Q: The target is a YbhB/YbcL family Raf kinase inhibitor-like protein from Haloarculaceae: MRRRRLLMTGGAAFFTGISGCARTSGQSAANFNASSPAFSTNSELPTRFTCDGAGVSPPLVVENIPKPTAALAVAVEYDRGVINEPVLWTLWNVPTQNRIPADIPRTATVDSLDGARQGRRPGQPPGYNPPCPPAGKVYEHRFQVHALSEELTLKGGATHDTARDAIGNNVLASSRITVTYTRSAKTTEQE

The starting minibinder has 65 residues: ETEIERLHRGFLEFVRRNRGSKAVRNGYLVKAAKALAEARRSRDPQTRQIYYRLAQIQLRKYLRQ

Predicted structure:
């Protein structure tokens, strides 16, 4: 009926007709794209970027940055079956450039990225916390790049959770790379 | 008409009715109006969505101050 057609067509047409542009939580525009030269989405994360290797941050490539973007941000989260997903990395106020190098130093500010800032897990230095699931667990990890509408005033050294919230309030577009990592070691103390 | 076009028209009417008030002089409303103008000028749907998103961010900041 008219309401049925409007709801289905409106909902489907809005989602499909603007699916390349539909953003309900700052999800990506169809053109804005993040990738890594070191791995692909839906693949296993190379051990170099995990607790079983060097534990350094991976390189990222960003394409089609929207014109009104003031800065880029990165957030890495993983899904362990809870609503508030743990955050392993936050990096913000990155210049609007199409490459983010690997092995970002573990500092509150990153001079090589024009004073970009990093968050921290409590009790850890600022920067990238490598994925380290318990043996026998397979967590989905998401490397997300966000185009920010403005630079954030949040100082480096804030918690990753606080930084994720501040980033989320300013997202124009997002793109993510989803990976898994399975450990063969059994010495992980993570619950 | 799309939901985006309805929102744009409603926002433009709000700005027009409040011209010269403190609300219109507020930097967030000016940025939102400029973003909506860019959205309407853009032929590319994805670019239009980006500017509508920018306008929504600015409006949210205005409402929170």
């Amino acid at each position: 009926m008219r309401r049925r057609r409007l709801l289905m067509t409106g909902g489907a047409a809005f989602f499909t007709g603007i699916s390349g542009c539909a953003r309900t939580s700052g999800q990506s525009a169809a053109n804005f794209n993040a990738s890594s030269p070191a791995f692909s989405t839906n693949s296993e994360l190379p051990t170099r970027f995990t607790c079983d290797g060097a534990g350094v941050s991976p390189p990222l490539v960003v394409e089609n940055i929207p014109k009104p973007t003031a800065a880029l941000a990165v957030a890495v989260e993983y899904d362990r079956g809870v609503i508030n997903e743990p955050v392993l990395w936050t990096l913000w106020n990155v210049p609007t450039q199409n490459r983010i190098p690997a092995d970002i130093p573990r500092t509150a500010t990153v001079d090589s990225l024009d004073g970009a800032r990093q968050g921290r897990r409590p009790g850890q230095p600022p920067g990238y916390n490598p994925p380290c699931p318990p043996a026998g667990k397979v967590y989905e990890h998401r490397f997300q790049v966000h185009a920010l509408s403005e630079e954030l005033t949040l100082k480096g050294g804030a918690t990753h959770d606080t930084a994720r919230d501040a980033i989320g309030n300013n997202v124009l577009a997002s793109s993510r790379i989803t990976v898994t990592y399975t450990r063969s070691a059994k010495t992980t103390e993570q619950e | 008409e799309t939901e985006i076009e309805r929102l744009h028209r409603g926002f433009l009417e709000f700005v027009r009715r409040n011209r010269g008030s403190k609300a219109v002089r507020n930097g967030y409303l000016v940025k939102a109006a400029k973003a909506l103008a860019e959205a309407r000028r853009s032929r590319d749907p994805q670019t239009r969505q980006i500017y509508y998103r920018l306008a929504q961010i600015q409006l949210r900041k205005y409402l929170r101050q």

Where does it sit?

A: Its third helix lies against a mostly loop-built site, with hydrophobic target residues Pro66, Pro68 and Leu172 and polar Glu150 and Asn170. All structures and binding changes here are computed, with no confirmation by measurement.

Q: In binder helix 3, Gln49 has no stable contact, while Lys61 salt-bridges target Glu150 and hydrogen-bonds Asn170. How's binding affected by glutamine 49 to arginine with lysine 61 to alanine?

A: Negatively, in the prediction. Neither new residue engages, the binder shifts, and its Arg53 loses a hydrogen bond to the target's Val171 backbone. Removing lysine's polar contacts is the likely cost.

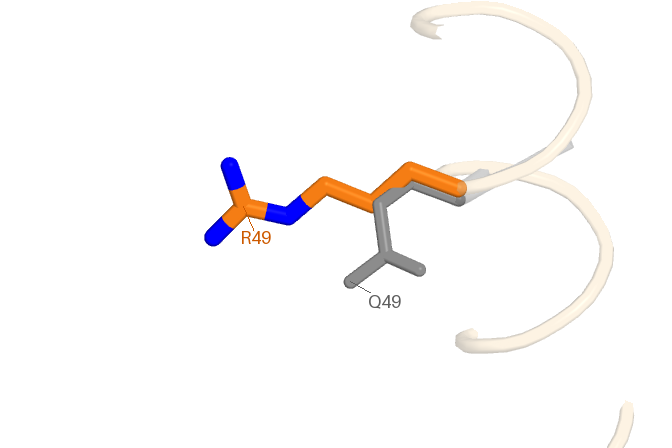
Glutamine 49 to arginine, old side chain gray and new orange; target residues, blue in close-ups, are too distant to appear. Dashes in these pictures mark polar contacts in a single prediction; a bond that most other predictions lack is treated as absent in the text.

Q: Binder Ile50 rests against target Ala29, Pro66 and Pro68, and binder Tyr51 against Pro68. Does isoleucine 50 to leucine with tyrosine 51 to lysine strengthen binding?

A: No, predicted binding gets far weaker, and the mutant cannot be placed reliably. Aromatic rings stack well on proline, so losing tyrosine may be responsible, though neither change is isolated.

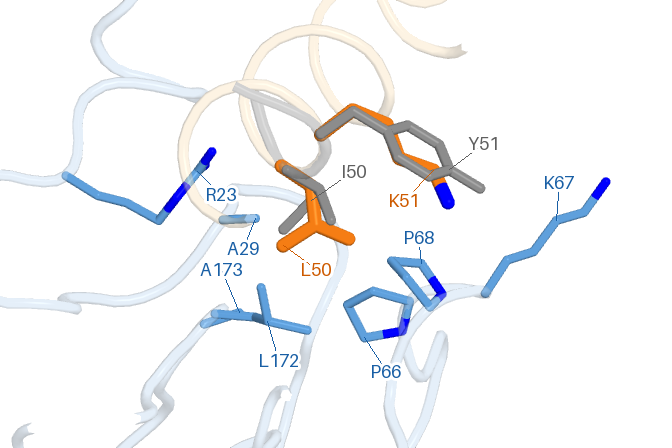
Isoleucine 50 to leucine and tyrosine 51 to lysine, overlaid on the earlier pose near target Pro66, Pro68 and Leu172.

Q: His8, in binder helix 1, has no regular partner. How does histidine 8 to phenylalanine alter recognition of the target?

A: Modelled recognition is essentially unchanged. The binder shifts, but the ring only grazes target Phe14, probably burying too little to matter.

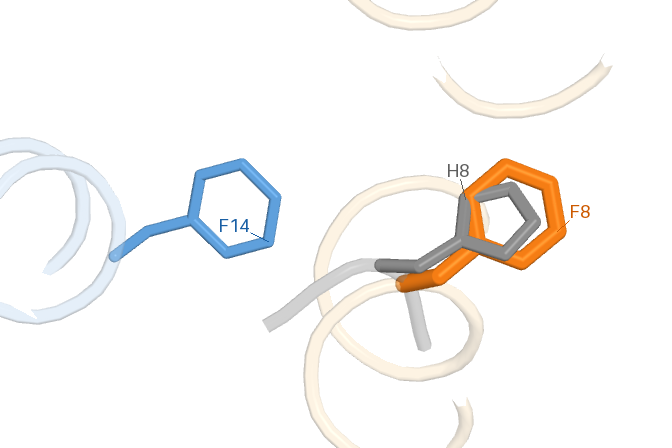
Histidine 8 to phenylalanine, with target Phe14.

Q: Gln58, in binder helix 3, also lacks a partner. How's binding affected by glutamine 58 to tyrosine?

A: It isn't, really, as computed. Tyrosine lies against target Glu150, and in the shifted pose binder Lys31 pairs with that glutamate while binder Glu3 meets target Cys21. These contacts bring no clear gain, so the starting design remains the parent sequence.

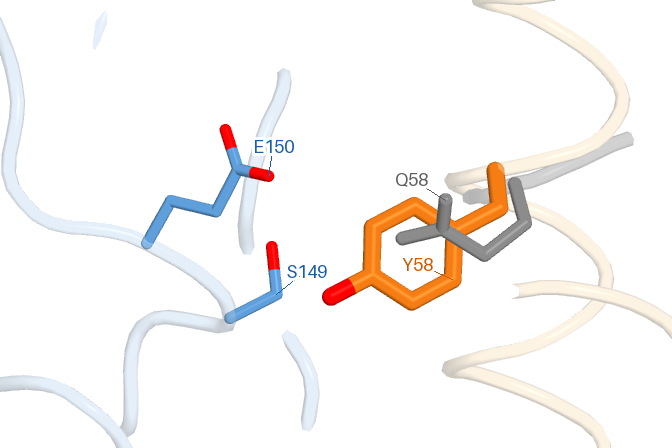
Glutamine 58 to tyrosine, with target Ser149 and Glu150.

Q: Does combining histidine 8 to phenylalanine, leucine 12 to isoleucine, alanine 33 to glutamine and isoleucine 50 to valine strengthen binding? Only Ile50 holds the target, at Ala29 and the prolines.

A: Yes, it strengthens predicted binding, and this mutant becomes the parent sequence. The smaller Val50 keeps the prolines but leaves Ala29. Binder Leu7 now meets target Ile18, which Phe8 brushes, while Ile12 and Gln33 stay unengaged. Valine may let the binder settle differently, but no single change can take credit.

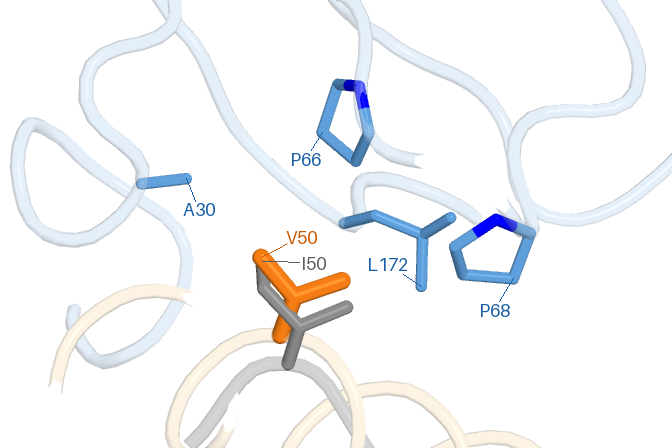
Isoleucine 50 to valine, with target Ala30, Pro66, Pro68 and Leu172.

Q: Asn26 and Lys31, in binder helix 2, make no lasting contact. How does asparagine 26 to glutamate with lysine 31 to phenylalanine alter recognition?

A: Predicted recognition improves greatly, and both changes carry forward. Neither new residue grips the target, but the binder moves: its Glu5, Ile12 and Val15 reach target Lys67, Ala70 and Glu150 respectively, and packing on target Ile18 and Ala30 is lost. The benefit seems indirect, perhaps through repositioning helix 1.

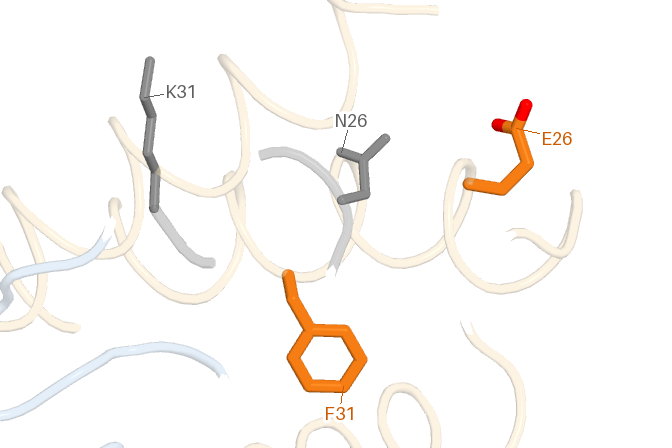
Asparagine 26 to glutamate and lysine 31 to phenylalanine, with no target residue near enough to draw.

Q: Binder Glu5 touches target Lys67, Val50 the prolines, and Lys61 Glu150 and Asn170; the binder's loop residue Asp44 is free. How's binding affected by glutamate 5 to aspartate, aspartate 44 to asparagine, valine 50 to alanine and lysine 61 to leucine?

A: Very negatively in the model, with no dependable placement. Shrinking a hydrophobic contact while removing a salt bridge plausibly undermines both parts of the site.

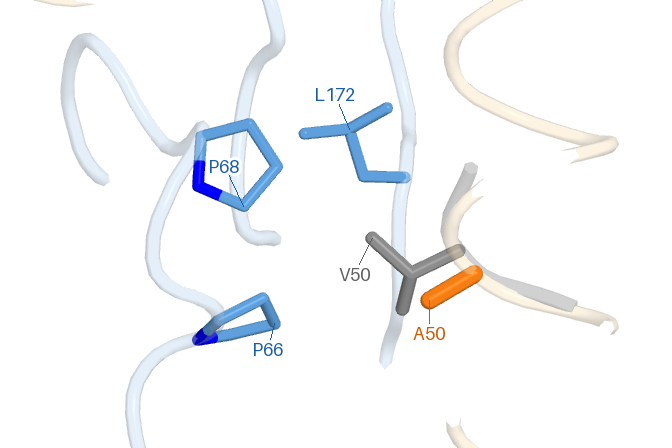
Valine 50 to alanine, overlaid on the earlier pose near target Pro66, Pro68 and Leu172.

Q: Starting from that same free Asp44 and salt-bridged Lys61, does aspartate 44 to leucine with lysine 61 to arginine strengthen binding?

A: No, predicted binding stays about the same. Leu44 finds no partner, and binder Phe8 gains target Pro68. Arginine keeps lysine's contacts, presumably because it too is a long, positive hydrogen-bond donor.

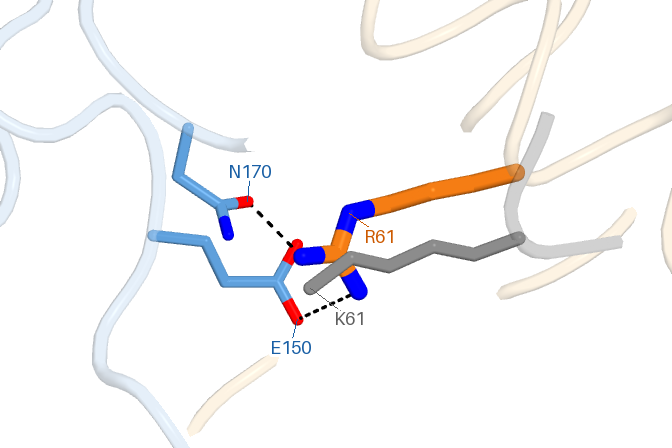
Lysine 61 to arginine, with target Glu150 and Asn170.

Q: Binder Val15 touches target Glu150, Tyr28 hydrogen-bonds it, Pro45 is unengaged and Val50 covers the prolines. How do valine 15 to alanine, tyrosine 28 to tryptophan, proline 45 to glutamine and valine 50 to asparagine alter recognition?

A: Computed recognition worsens sharply, in a different pose. Ala15 and Gln45 hold nothing, Trp28 meets target Asn169, and Asn50 hydrogen-bonds the target backbone at Ala29, Ala30 and Phe32. Those bonds apparently cannot replace the proline and Glu150 contacts.

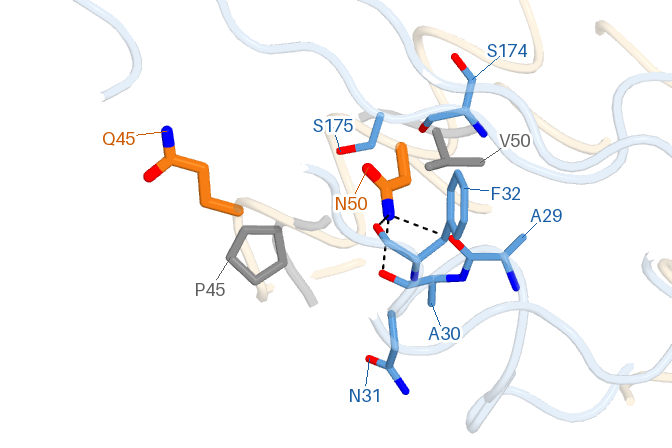
Valine 50 to asparagine and proline 45 to glutamine, with target Ala29, Ala30, Asn31 and Phe32.

Q: Ala39, in binder helix 2, has no consistent contact. How's binding affected by alanine 39 to serine?

A: Negatively, as modelled. Serine has no partner either, yet the binder shifts, gaining some contacts while its Val15 leaves target Glu150 and its Arg19 leaves the target's Glu151 backbone. The contacts don't explain why it moves.

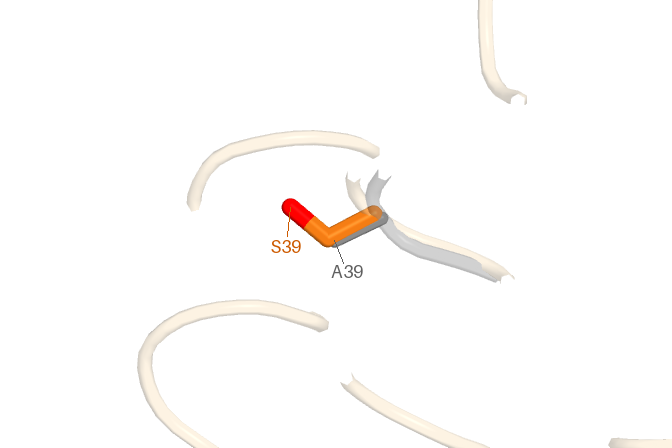
Alanine 39 to serine, with no target residue within drawing range.

Q: Binder Val15 lies against target Glu150, and binder Arg60 hydrogen-bonds the target's Asn169 backbone. Does valine 15 to methionine with arginine 60 to glutamate strengthen binding?

A: No, binding is predicted to get much weaker. Met15 only skims Glu150, Glu60 meets target Phe15 instead, and binder Arg19 loses its bonds to target Glu150 and Glu151. Glutamate cannot donate arginine's hydrogen bond, and methionine may fit poorly; either could contribute.

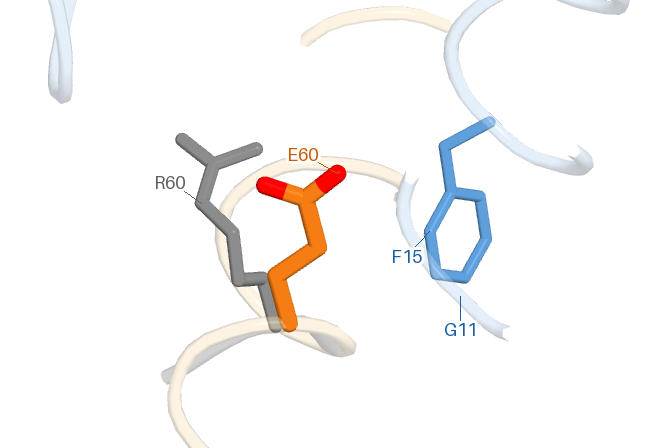
Arginine 60 to glutamate, with target Gly11 and Phe15.

Q: Consider isoleucine 12 to arginine, glutamine 46 to serine, valine 50 to leucine and isoleucine 57 to leucine. On the target, the first touches Pro68 and Ala70, the second Asn31, the third the prolines, and the fourth Ser149 and Asn170. How is recognition altered?

A: It worsens in the prediction. Arg12 bonds to Pro68's backbone and both leucines reach target Leu172, but Ser46 disengages, and binder Val15, Arg19 and Arg60 lose contacts. The new shapes may pull the binder off its polar partners.

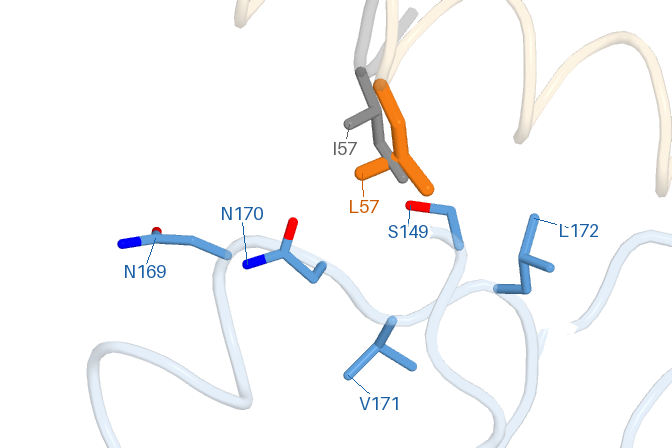
Isoleucine 57 to leucine, with target Ser149, Asn170 and Leu172.

Q: Binder Lys61 links target Glu150 and Asn170. How's binding affected by lysine 61 to arginine alone?

A: Hardly at all, by prediction. Arginine preserves both links, while binder Phe8 gains target Pro68 and binder Arg19 loses its backbone bond. Either positive side chain seems to serve.

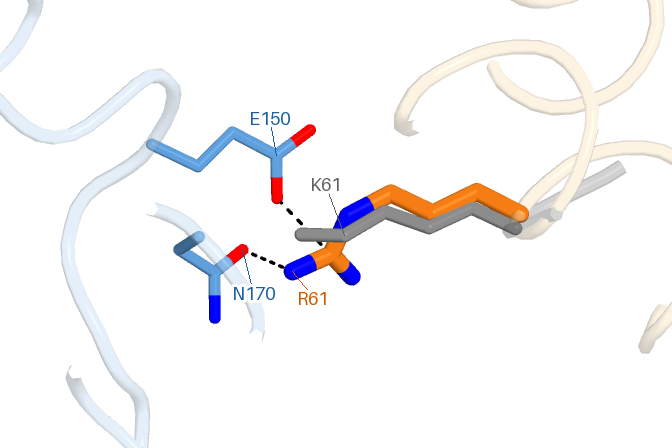
Lysine 61 to arginine, beside target Glu150 and Asn170.

Q: At that same link, does lysine 61 to tyrosine strengthen binding?

A: No, modelled binding gets far weaker. Tyrosine hydrogen-bonds target Glu150 and Asn170, but the salt bridge disappears, as does binder Arg19's bridge to Glu150. Hydrogen bonding apparently cannot substitute for charge here, and the ring's bulk may add to the cost.

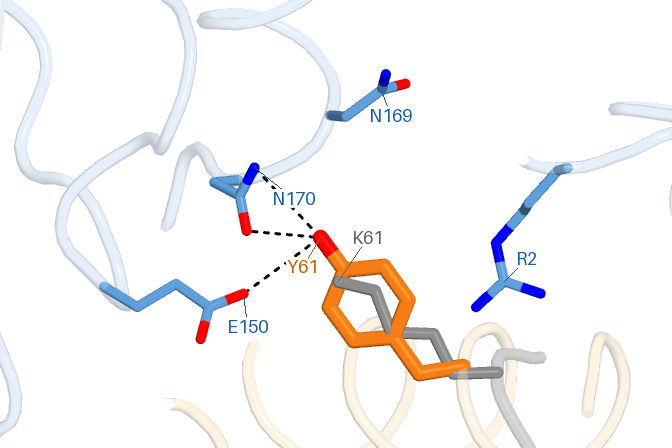
Lysine 61 to tyrosine, with target Glu150, Asn169 and Asn170.

Q: Binder Gln58 still has no partner. How does glutamine 58 to tyrosine alter recognition in the current parent sequence?

A: Predicted recognition improves, and the change is kept. Tyrosine only brushes target Ser149, which hardly explains the gain. The same change is about neutral in the starting design, so its value appears to depend on the surrounding sequence and pose.

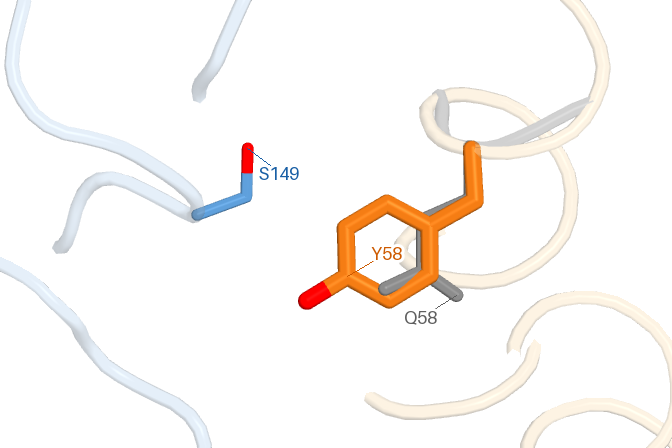
Glutamine 58 to tyrosine, with target Ser149.

Q: Binder Leu54 sits against target Pro68 and Leu172, and binder Arg60 bonds to the target's Asn169 backbone. How's binding affected by leucine 54 to isoleucine with arginine 60 to aspartate?

A: Negatively, as computed. Ile54 keeps leucine's partners, but Asp60 disengages, and binder Asp44, Gln46 and Val50 lose contacts as the pose shifts. Losing arginine is the likelier cause, in line with the glutamate mutant, though neither isolates it.

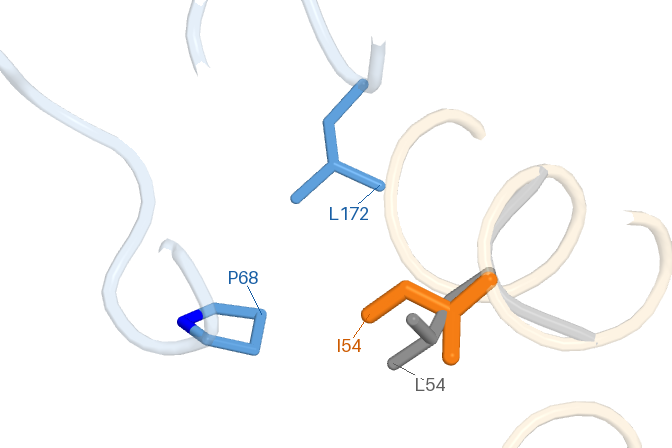
Leucine 54 to isoleucine, with target Pro68 and Leu172.

Q: Which design comes out best?

A: The one carrying Phe8, Ile12, Glu26, Phe31, Gln33, Val50 and Tyr58, with a confidently modelled interface and far better predicted binding than the start: ETEIERLFRGFIEFVRRNRGSKAVREGYLVFAQKALAEARRSRDPQTRQVYYRLAQIYLRKYLRQ

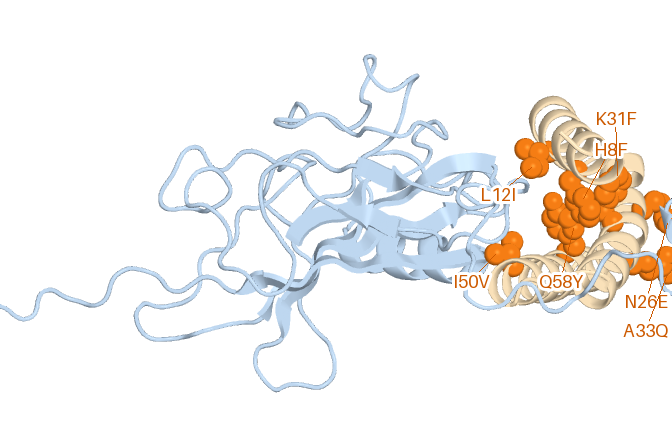
The final complex, target pale blue and binder pale orange, with side chains that differ from the start as orange spheres.

Q: What does this target want from a binder?

A: The predictions favor hydrophobic packing bordered by positive charge. Binder Val50, Tyr51 and Leu54 cover the target's Pro66, Pro68 and Leu172 patch, with binder Ile12, Val15 and Ile57 extending the packing. Position 61 needs lysine or arginine for target Glu150 and Asn170. Binder Arg16 and Arg19 pair with target Glu151 and Glu150, and binder Tyr28 adds a hydrogen bond. Binder Arg53 and Arg60 donate bonds to the target backbone. Glu26 with Phe31, and Tyr58 in that setting, are favored despite little direct contact.

The predictions disfavor uncharged residues at 61 and serine at 39. Acids at 60, alanine or asparagine at 50, and lysine at 51 also look worth avoiding, though that evidence comes only from combined changes.